Tuning an antibody against a bacteriophage protein

The starting design was an antibody Fv, a paired heavy-chain and light-chain variable domain, set against a small bacteriophage protein. Every structure and outcome here was computed, and nothing was measured. Residues are numbered sequentially along each chain, not by an antibody scheme.

Target: MGFGVDKIDRQSWLVKFRRAKCQDTLDTMRDAAIRNYEGNIRVIADIVLAHEARETEIEKGMFCRIAR

Starting design: VH: EVQLVESGGGLVQPGGSLRLSCVASGFTYNQDIMNWVRQAPGKGLEWLSYILLRGKLPYYADSVKGRFTISRDNAKNSMYLQMNSLRAEDTAVYYCVRTEFERGTTSHTQLLFSWGQGTLVTVSS VL: DIVMTQSPLSLPVTPGEPASISCRSSQSVLQDDVNSLDWYLQKPGQSPQLLIYLASNRSSGVPDRFSGSGSGTDFTLKISRVEAEDVGVYYCMQDVQHITFGQGTRLEIK

Co-folded model of the target and the binder:
């Protein structure tokens, strides 16, 4: 990958989503990402899969003190 | 084997409304995107709308935005297209299309499309 | 929107001879180092079926006589020897910015 080019693949989204420590923050980040790539069905698929993976990590890791 | 069955097509007058349905079977519950695509008689394909698994963040092509509404009912494995203010140019075969995401070890996610057989909508006086 | 332009729009072919279909996009469909360009065949009376994904990869069950090539904005589908079952309309499709199809190329046996 070249310098200064943001990767938009599933792993790169997962790395970005790992900054979210709770579900509410994660969902906010997902929605913003999807809006930025509206109509780009391939990138949206990667966002959704990365969000799902991070969602699982948060559930296992006991992460945020947000009431559900 | 995935099966997608569209229904609800028919003859309707301009300005009228129809609701199309798509029932899916033959697969386990997975992350997916459900789509509507149409093909006017003798013409090419036009991607109209999609909706994510939890009914969130629907998308609409400019040609139908404001007139058509996509929705899904995951408990019934069903997707719907509510079509309002219909025009003659909306006459087409309407296809239900399921987009699946390959979760394998490849470096890039592959999109896999499964198509229904279509339902005909005719908008005519 | 990305406009996909196919050429030719009508392609009469003698059985056993090669065929070539061009697809040009108004903007690059290269995204994250892959060309997000698919080819579909719609046989008479059927829904579209995937032939080639990501510019050059044959879908499962697609015969070896079909091949795809190209990068960026210029793409080609080739059929090395046309058979009667290849009749139909061929579409290129991009999914980088919305989903748009080319106008279609109608392949017919002459």
């Amino acid at each position: 990958m070249g310098f200064g080019v943001d990767k938009i693949d599933r792993q790169s989204w997962l790395v970005k989503f790992r900054r979210a420590k709770c579900q509410d923050t994660l969902d906010t980040m997902r929605d913003a990402a999807i809006r930025n790539y509206e109509g780009n069905i391939r990138v949206i698929a990667d966002i959704v899969l990365a969000h799902e993976a991070r969602e699982t990590e948060i559930e296992k890791g006991m992460f945020c003190r947000i009431a559900r | 084997e995935v099966q997608l069955v569209e229904s609800g097509g028919g003859l309707v007058q301009p300005g009228g409304s129809l609701r199309l349905s798509c029932v899916a079977s033959g697969f386990t519950y997975n992350q997916d995107i459900m789509n509507w695509v149409r093909q006017a008689p003798g013409k090419g394909l036009e991607w109209l709308s999609y909706i994510l698994l939890r009914g969130k963040l629907p998308y609409y092509a400019d040609s139908v935005k404001g007139r058509f509404t996509i929705s899904r009912d995951n408990a019934k494995n069903s997707m719907y297209l509510q079509m309002n203010s219909l025009r003659a140019e909306d006459t087409a075969v309407y296809y239900c299309v399921r987009t699946e995401f390959e979760r394998g070890t490849t470096s890039h996610t592959q999109l896999l499309f499964s198509w229904g057989q279509g339902t005909l909508v005719t908008v005519s006086s | 929107d990305i406009v996909m332009t196919q050429s030719p729009l009508s392609l009469p072919v003698t059985p056993g001879e090669p065929a070539s279909i061009s697809c040009r996009s108004s903007q690059s469909v290269l995204q994250d180092d892959v060309n997000s360009l698919d080819w579909y065949l719609q046989k008479p009376g059927q829904s579209p079926q995937l032939l080639i994904y990501l510019a050059s990869n044959r879908s499962s069950g697609v015969p070896d006589r079909f091949s795809g090539s190209g990068s960026g904005t210029d793409f080609t589908l080739k059929i090395s020897r046309v058979e009667a079952e290849d009749v139909g309309v061929y579409y290129c499709m991009q999914d980088v910015q919305h989903i748009t199809f080319g106008q279609g190329t109608r392949l017919e046996i002459k």

The antibody sat across a target helix and the loop leading into it. Heavy-chain Phe101 lay on the target's Ala45, Val48 and Leu49, while heavy-chain Leu111 and light-chain Asp95 met its Ile41 and Arg42. Each trial added mutations to the parent, the best design so far.

The first trial changed heavy-chain Leu111 to Lys and light-chain Asp33 to Asn, Ser36 to Gly and Asp95 to Leu. It underperformed in silico, with no dependable placement on the target. Light-chain Ser36 had hydrogen-bonded to the target's Arg42, and Asp95 had formed a salt bridge with it. Removing both while adding a positive lysine nearby may have been too much.

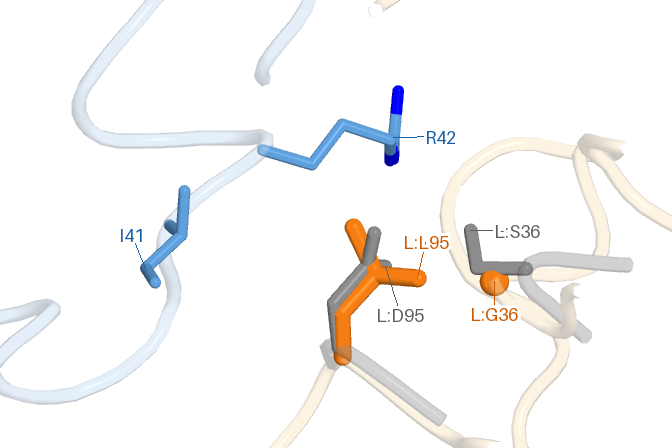
Light-chain Asp95 to Leu and Ser36 to Gly by target Ile41 and Arg42, with old side chains gray, new ones orange and target residues blue. Dashes in these pictures mark polar contacts in a single prediction; some don't hold up in repeat predictions, and the text doesn't count them.

Heavy-chain Tyr59 to Arg with Phe101 to Trp was a predicted loss. The arginine, in CDR-H2, added a salt bridge to the target's Glu38, and the tryptophan, in CDR-H3, covered the same three residues as the phenylalanine. These contacts leave the decline unexplained.

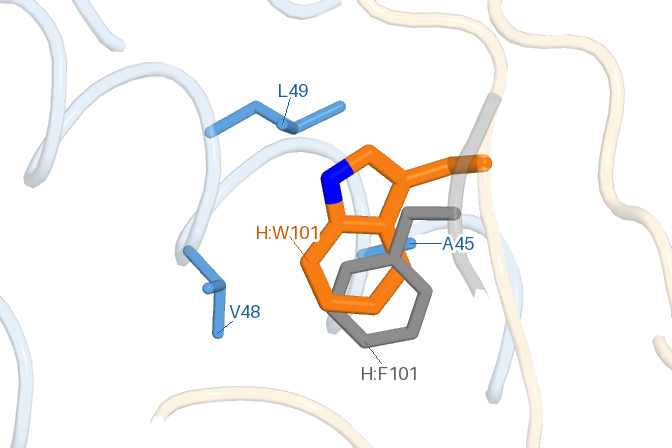
Heavy-chain Phe101 to Trp against target Ala45, Val48 and Leu49.

Next came heavy-chain Leu57 to Val and Arg103 to His, with light-chain Gln31 to Leu and Gln97 to His. This design was less likely to bind, by the model, and its position was uncertain. The mutations endangered heavy-chain Arg103's salt bridge to target Glu52 and removed light-chain Gln31's hydrogen bond to target Asn40, but none can be singled out.

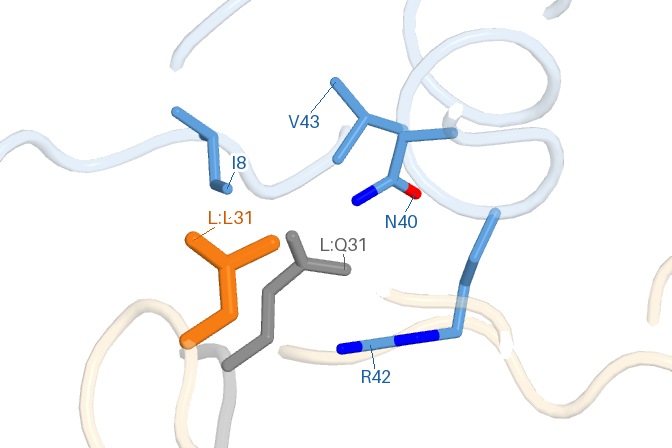
Light-chain Gln31 to Leu near target Ile8, Asn40, Arg42 and Val43.

Combining heavy-chain Leu52 to Arg, Arg103 to Lys and Thr109 to Ser with light-chain Asp32 to Glu produced a large predicted loss. No reliable complex emerged. Three swaps were conservative, while the other put a bulky, charged group in CDR-H2 near the target's hydrophobic Ile34, Ile44 and Val48, a possible mismatch.

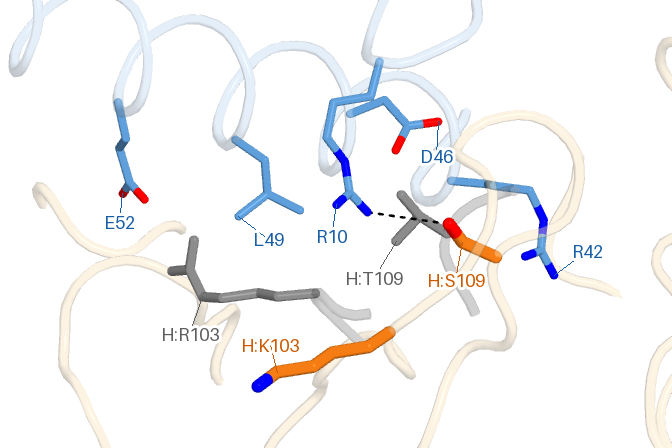
Heavy-chain Thr109 to Ser and Arg103 to Lys near target Arg10, Arg42, Asp46, Leu49 and Glu52.

Heavy-chain Gln110 to His and light-chain Leu54 to Phe left the prediction about level. Both positions had only grazed the target's Arg42. The new CDR-L2 phenylalanine leaned on it, but heavy-chain Thr109 lost its backbone hydrogen bond there, perhaps an even trade.

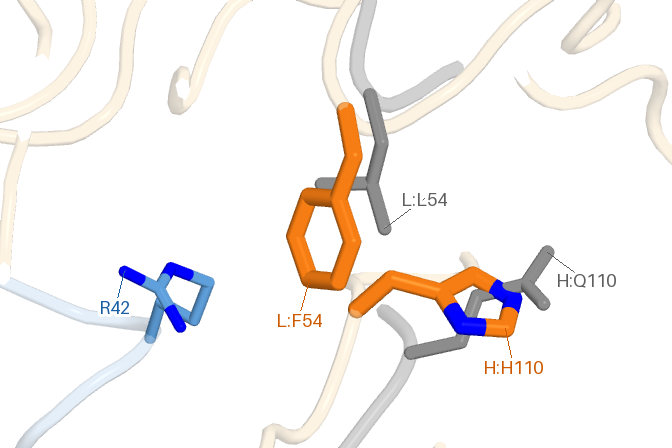
Light-chain Leu54 to Phe and heavy-chain Gln110 to His beside target Arg42.

Heavy-chain Ile33 to Asn with light-chain Asp95 to Phe also made little difference in silico. The asparagine let go of target Ile41, and the phenylalanine rested on target Arg42 without the salt bridge. That charge pair was apparently dispensable in this setting.

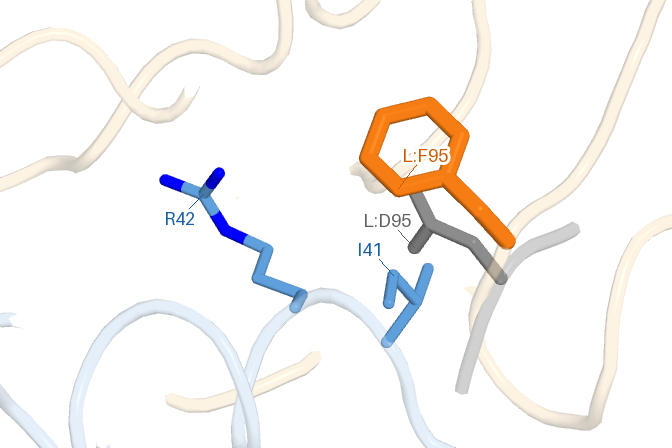
Light-chain Asp95 to Phe beside target Ile41 and Arg42.

A design with heavy-chain Leu57 to Gln, Thr109 to Asp and Leu111 to Tyr, plus light-chain Ile99 to Arg, was inferior by the score. In CDR-H3, the threonine had hydrogen-bonded to target Asp46, whereas the aspartate faced it with a like charge, probably unfavorably. The tyrosine bonded to the backbone of target Arg42 but gave up the leucine's contact with Ile41.

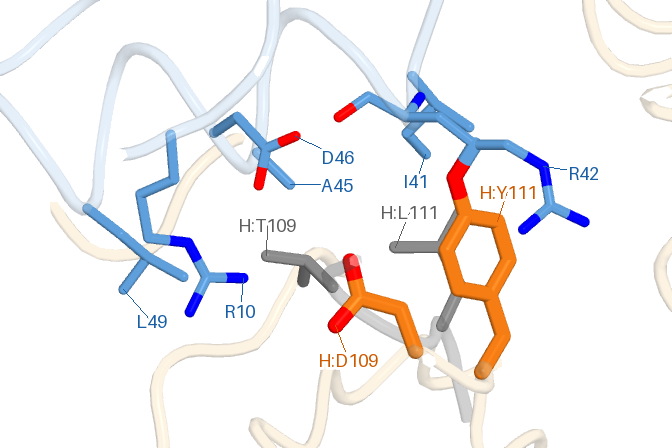
Heavy-chain Leu111 to Tyr and Thr109 to Asp near target Arg10, Ile41, Arg42, Ala45, Asp46 and Leu49.

With heavy-chain Arg103 to Ile and light-chain Ile99 to Leu, the prediction hardly moved. Heavy-chain position 103 traded the target's Leu49 and the Glu52 salt bridge for contact with Arg10, while the new leucine stayed on target Ile41. This salt bridge too seemed replaceable.

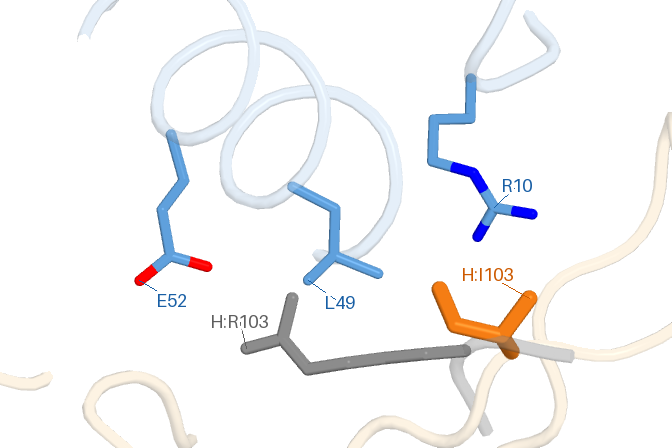
Heavy-chain Arg103 to Ile among target Arg10, Leu49 and Glu52.

Heavy-chain Ile33 to Val and Leu52 to Lys, with light-chain Ser36 to Gly and Ile99 to Met, roughly tied with the parent in silico. The lysine lay along target Ile34 and reached Glu38 for a salt bridge, so this position could accept a positive charge. That may have offset the glycine's missing hydrogen bond to target Arg42 and the methionine's drift from Ile41.

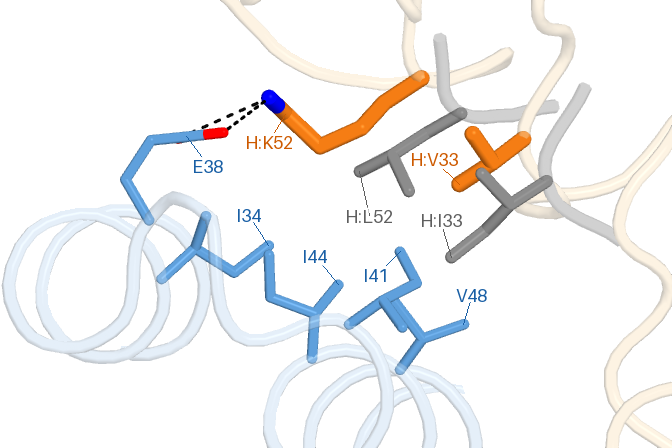
Heavy-chain Leu52 to Lys and Ile33 to Val near target Ile34, Glu38, Ile41, Ile44 and Val48.

Heavy-chain Tyr50 to Ala, Thr106 to Asn and Leu111 to Thr, together with light-chain Val96 to Ile, gave a predicted loss. The CDR-H2 tyrosine had covered target Gly39 and Ile44 and hydrogen-bonded to the Gly39 backbone, none of which alanine could do. The new threonine bonded to target Arg42 but left Ile41. Shrinking two central side chains plausibly loosened the fit.

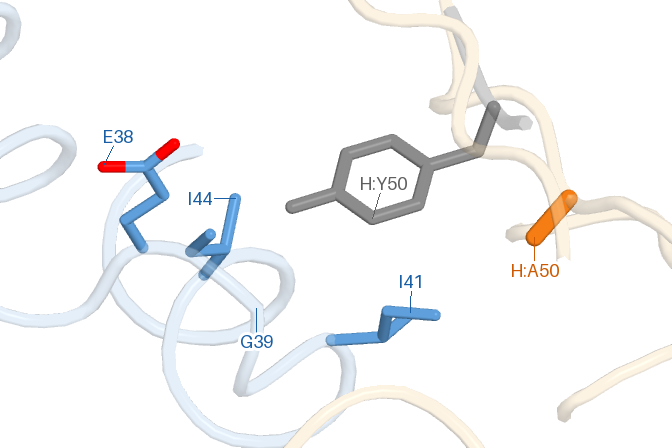
Heavy-chain Tyr50 to Ala near target Glu38, Gly39, Ile41 and Ile44.

Heavy-chain Tyr50 to Phe with Leu57 to His was expected to be a weaker binder. The histidine kept contact with target Ile34 and added a hydrogen bond to target Asp31. The phenylalanine touched target Ile41 and Ile44 but lacked the hydroxyl for Gly39. Both replacements of the tyrosine had lost that bond, hinting that it mattered, though neither was tested alone.

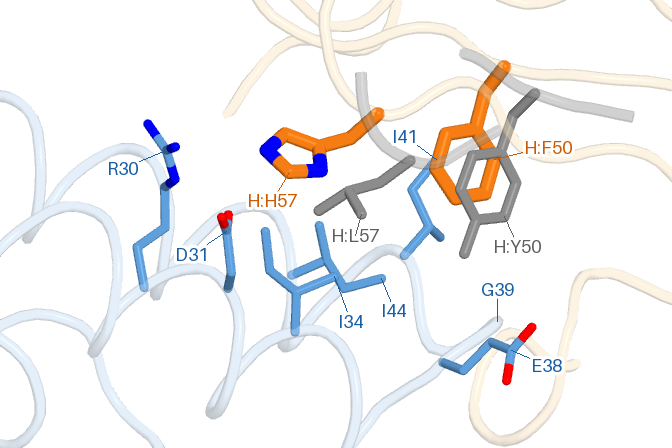
Heavy-chain Tyr50 to Phe and Leu57 to His near target Arg30, Asp31, Ile34, Glu38, Gly39, Ile41 and Ile44.

Light-chain Gln31 to Leu and Asp32 to Lys, neighbors in CDR-L1, brought no clear predicted change. The leucine shifted from target Ile8 and Asn40 to Arg42. The lysine removed a like-charge pairing with target Asp9 but also lost the hydrogen bond to its backbone, and these effects may have cancelled.

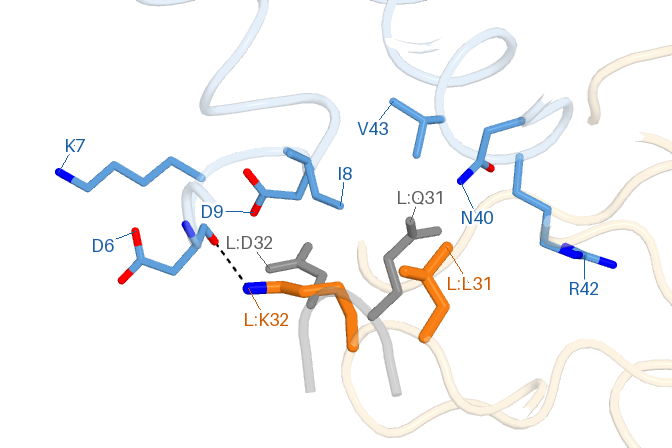
Light-chain Asp32 to Lys and Gln31 to Leu near target residues including Ile8, Asp9, Asn40 and Arg42.

Heavy-chain Ile33 to Thr and Gly104 to Ala, with light-chain Asp32 to Arg and Asp95 to Ser, came out about even by the score. The arginine formed a salt bridge with target Asp46, and the serine held target Arg42 by a hydrogen bond in place of a charge pair. Neither new heavy-chain residue touched the target consistently.

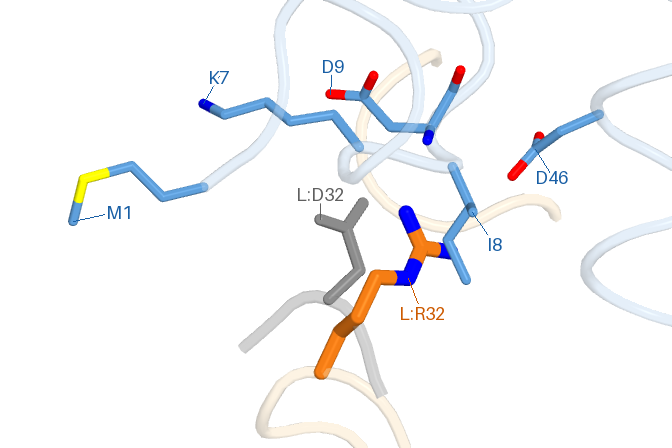
Light-chain Asp32 to Arg near target Met1, Lys7, Ile8, Asp9 and Asp46.

Heavy-chain Leu52 to Gly with light-chain His98 to Ile underperformed badly in silico, leaving the binding position unresolved. The CDR-L3 histidine had bonded to target Gly39 backbone to backbone, and the leucine had only brushed the target. A branched isoleucine or a flexible glycine could have altered the shape of either loop.

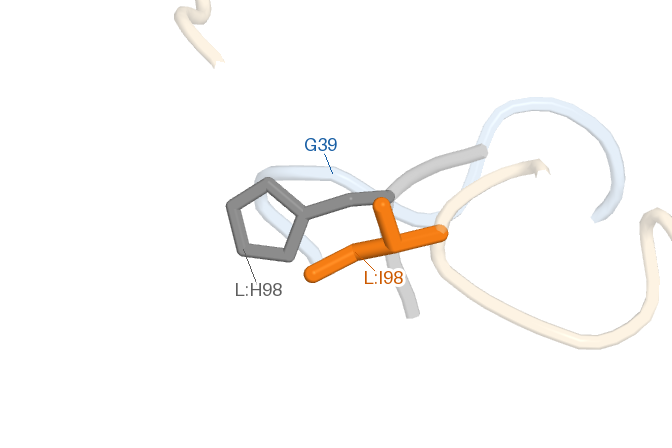
Light-chain His98 to Ile beside target Gly39.

Heavy-chain Asn30 to Lys, Arg54 to Val and Leu111 to Phe, with light-chain Gln31 to Tyr, produced a large predicted gain, and all four were carried into the new parent. The phenylalanine kept target Ile41 and Arg42 and extended to Ala45. The tyrosine left target Ile8 and Asn40 to lie on Arg42 and Val43 and hydrogen-bond to Asp46. The valine settled on target Arg30 and Val48, where the arginine had made little contact, while the lysine only skimmed target Glu52. Fuller coverage of the helix probably helped, though no single mutation can take the credit.

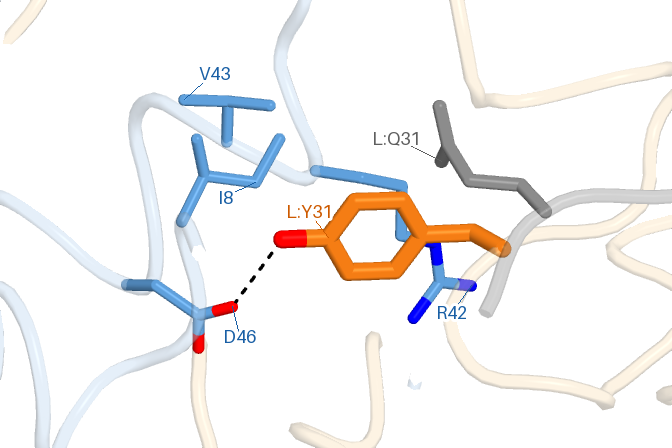
Light-chain Gln31 to Tyr by target Ile8, Arg42, Val43 and Asp46, with the old binder overlaid on the new pose.

Heavy-chain Gln31 to His and His108 to Gly, plus light-chain Asp32 to Ser and Asp95 to Ser, performed much like this parent in silico. The new CDR-H1 histidine added a hydrogen bond to target Glu52, while the glycine forfeited one to target Arg42. Light-chain Ser95 again replaced the salt bridge with hydrogen bonding, and light-chain position 32 stayed off the target.

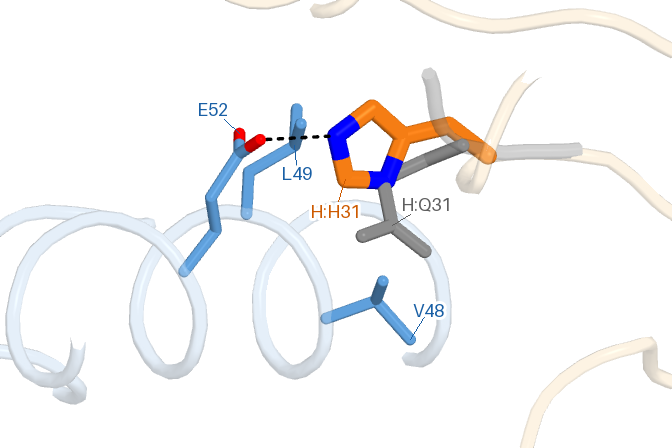
Heavy-chain Gln31 to His near target Val48, Leu49 and Glu52.

Heavy-chain Phe111 to Tyr with light-chain Asp32 to Ser was far less likely to bind, by the model. The tyrosine kept target Arg42 but lost Ile41 and Ala45, while the serine bonded to the backbone of target Ile8. Since that serine had been tolerated in the previous trial, suspicion falls on the tyrosine, whose polar hydroxyl may suit this hydrophobic patch poorly.

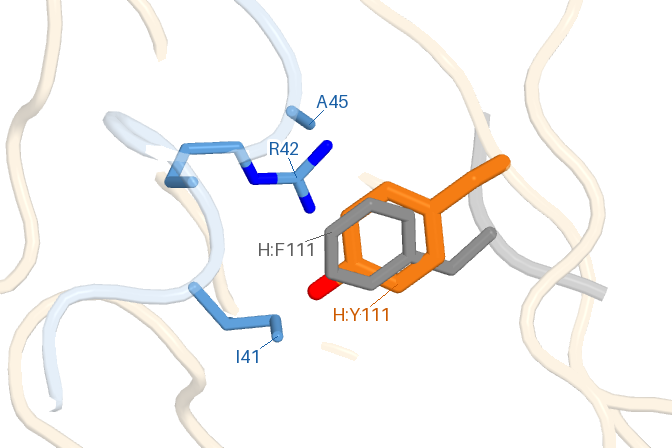
Heavy-chain Phe111 to Tyr against target Ile41, Arg42 and Ala45.

Heavy-chain Arg103 to Ile with light-chain Asp95 to Ser outperformed the parent in silico, and both were kept. In this parent the arginine had sat near the like charge of target Arg10. Isoleucine removed that likely repulsion and nestled against target Arg10 and Ile66, while the serine held target Arg42 through side-chain and backbone hydrogen bonds. Each mutation had appeared in trials with level outcomes, so the benefit may depend on their surroundings.

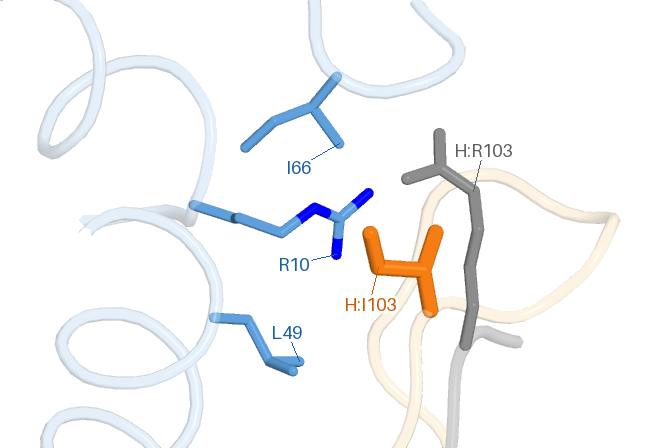
Heavy-chain Arg103 to Ile near target Arg10, Leu49 and Ile66.

That design was the best overall, with a confidently modelled interface, and was predicted to be far superior to the start. It carried heavy-chain Lys30, Val54, Ile103 and Phe111 and light-chain Tyr31 and Ser95.

Final design: VH: EVQLVESGGGLVQPGGSLRLSCVASGFTYKQDIMNWVRQAPGKGLEWLSYILLVGKLPYYADSVKGRFTISRDNAKNSMYLQMNSLRAEDTAVYYCVRTEFEIGTTSHTQFLFSWGQGTLVTVSS VL: DIVMTQSPLSLPVTPGEPASISCRSSQSVLYDDVNSLDWYLQKPGQSPQLLIYLASNRSSGVPDRFSGSGSGTDFTLKISRVEAEDVGVYYCMQSVQHITFGQGTRLEIK

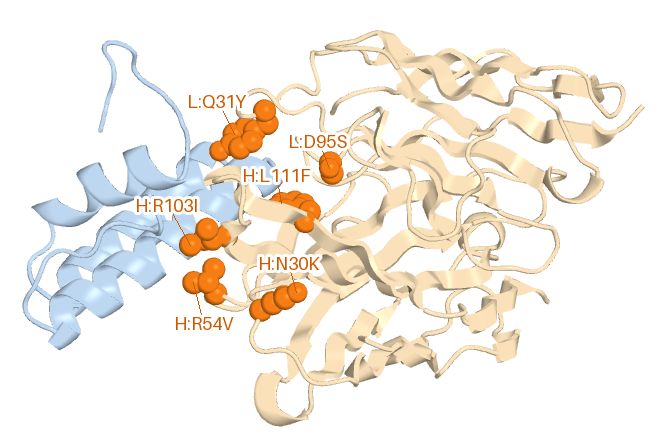
The final complex, with the target pale blue, the binder pale orange and side chains that differ from the start as orange spheres.

The predictions favor hydrophobic coverage of the target's helix, with phenylalanine at heavy-chain 111 over Ile41, Arg42 and Ala45, and at heavy-chain 101 over Ala45, Val48 and Leu49. They favor nonpolar side chains at heavy-chain 54 and 103, beside the target's Arg30 and Arg10. Neutral hydroxyls suit the polar sites: heavy-chain Tyr50 for the target's Gly39 backbone, heavy-chain Thr109 and light-chain Tyr31 for its Asp46, and light-chain Ser36 and Ser95 for its Arg42. Added salt bridges brought no clear predicted benefit. Although the mutations always came in groups, the predictions argue against polar or charged residues at heavy-chain 111, a negative charge at heavy-chain 109, and giving up the tyrosine at heavy-chain 50.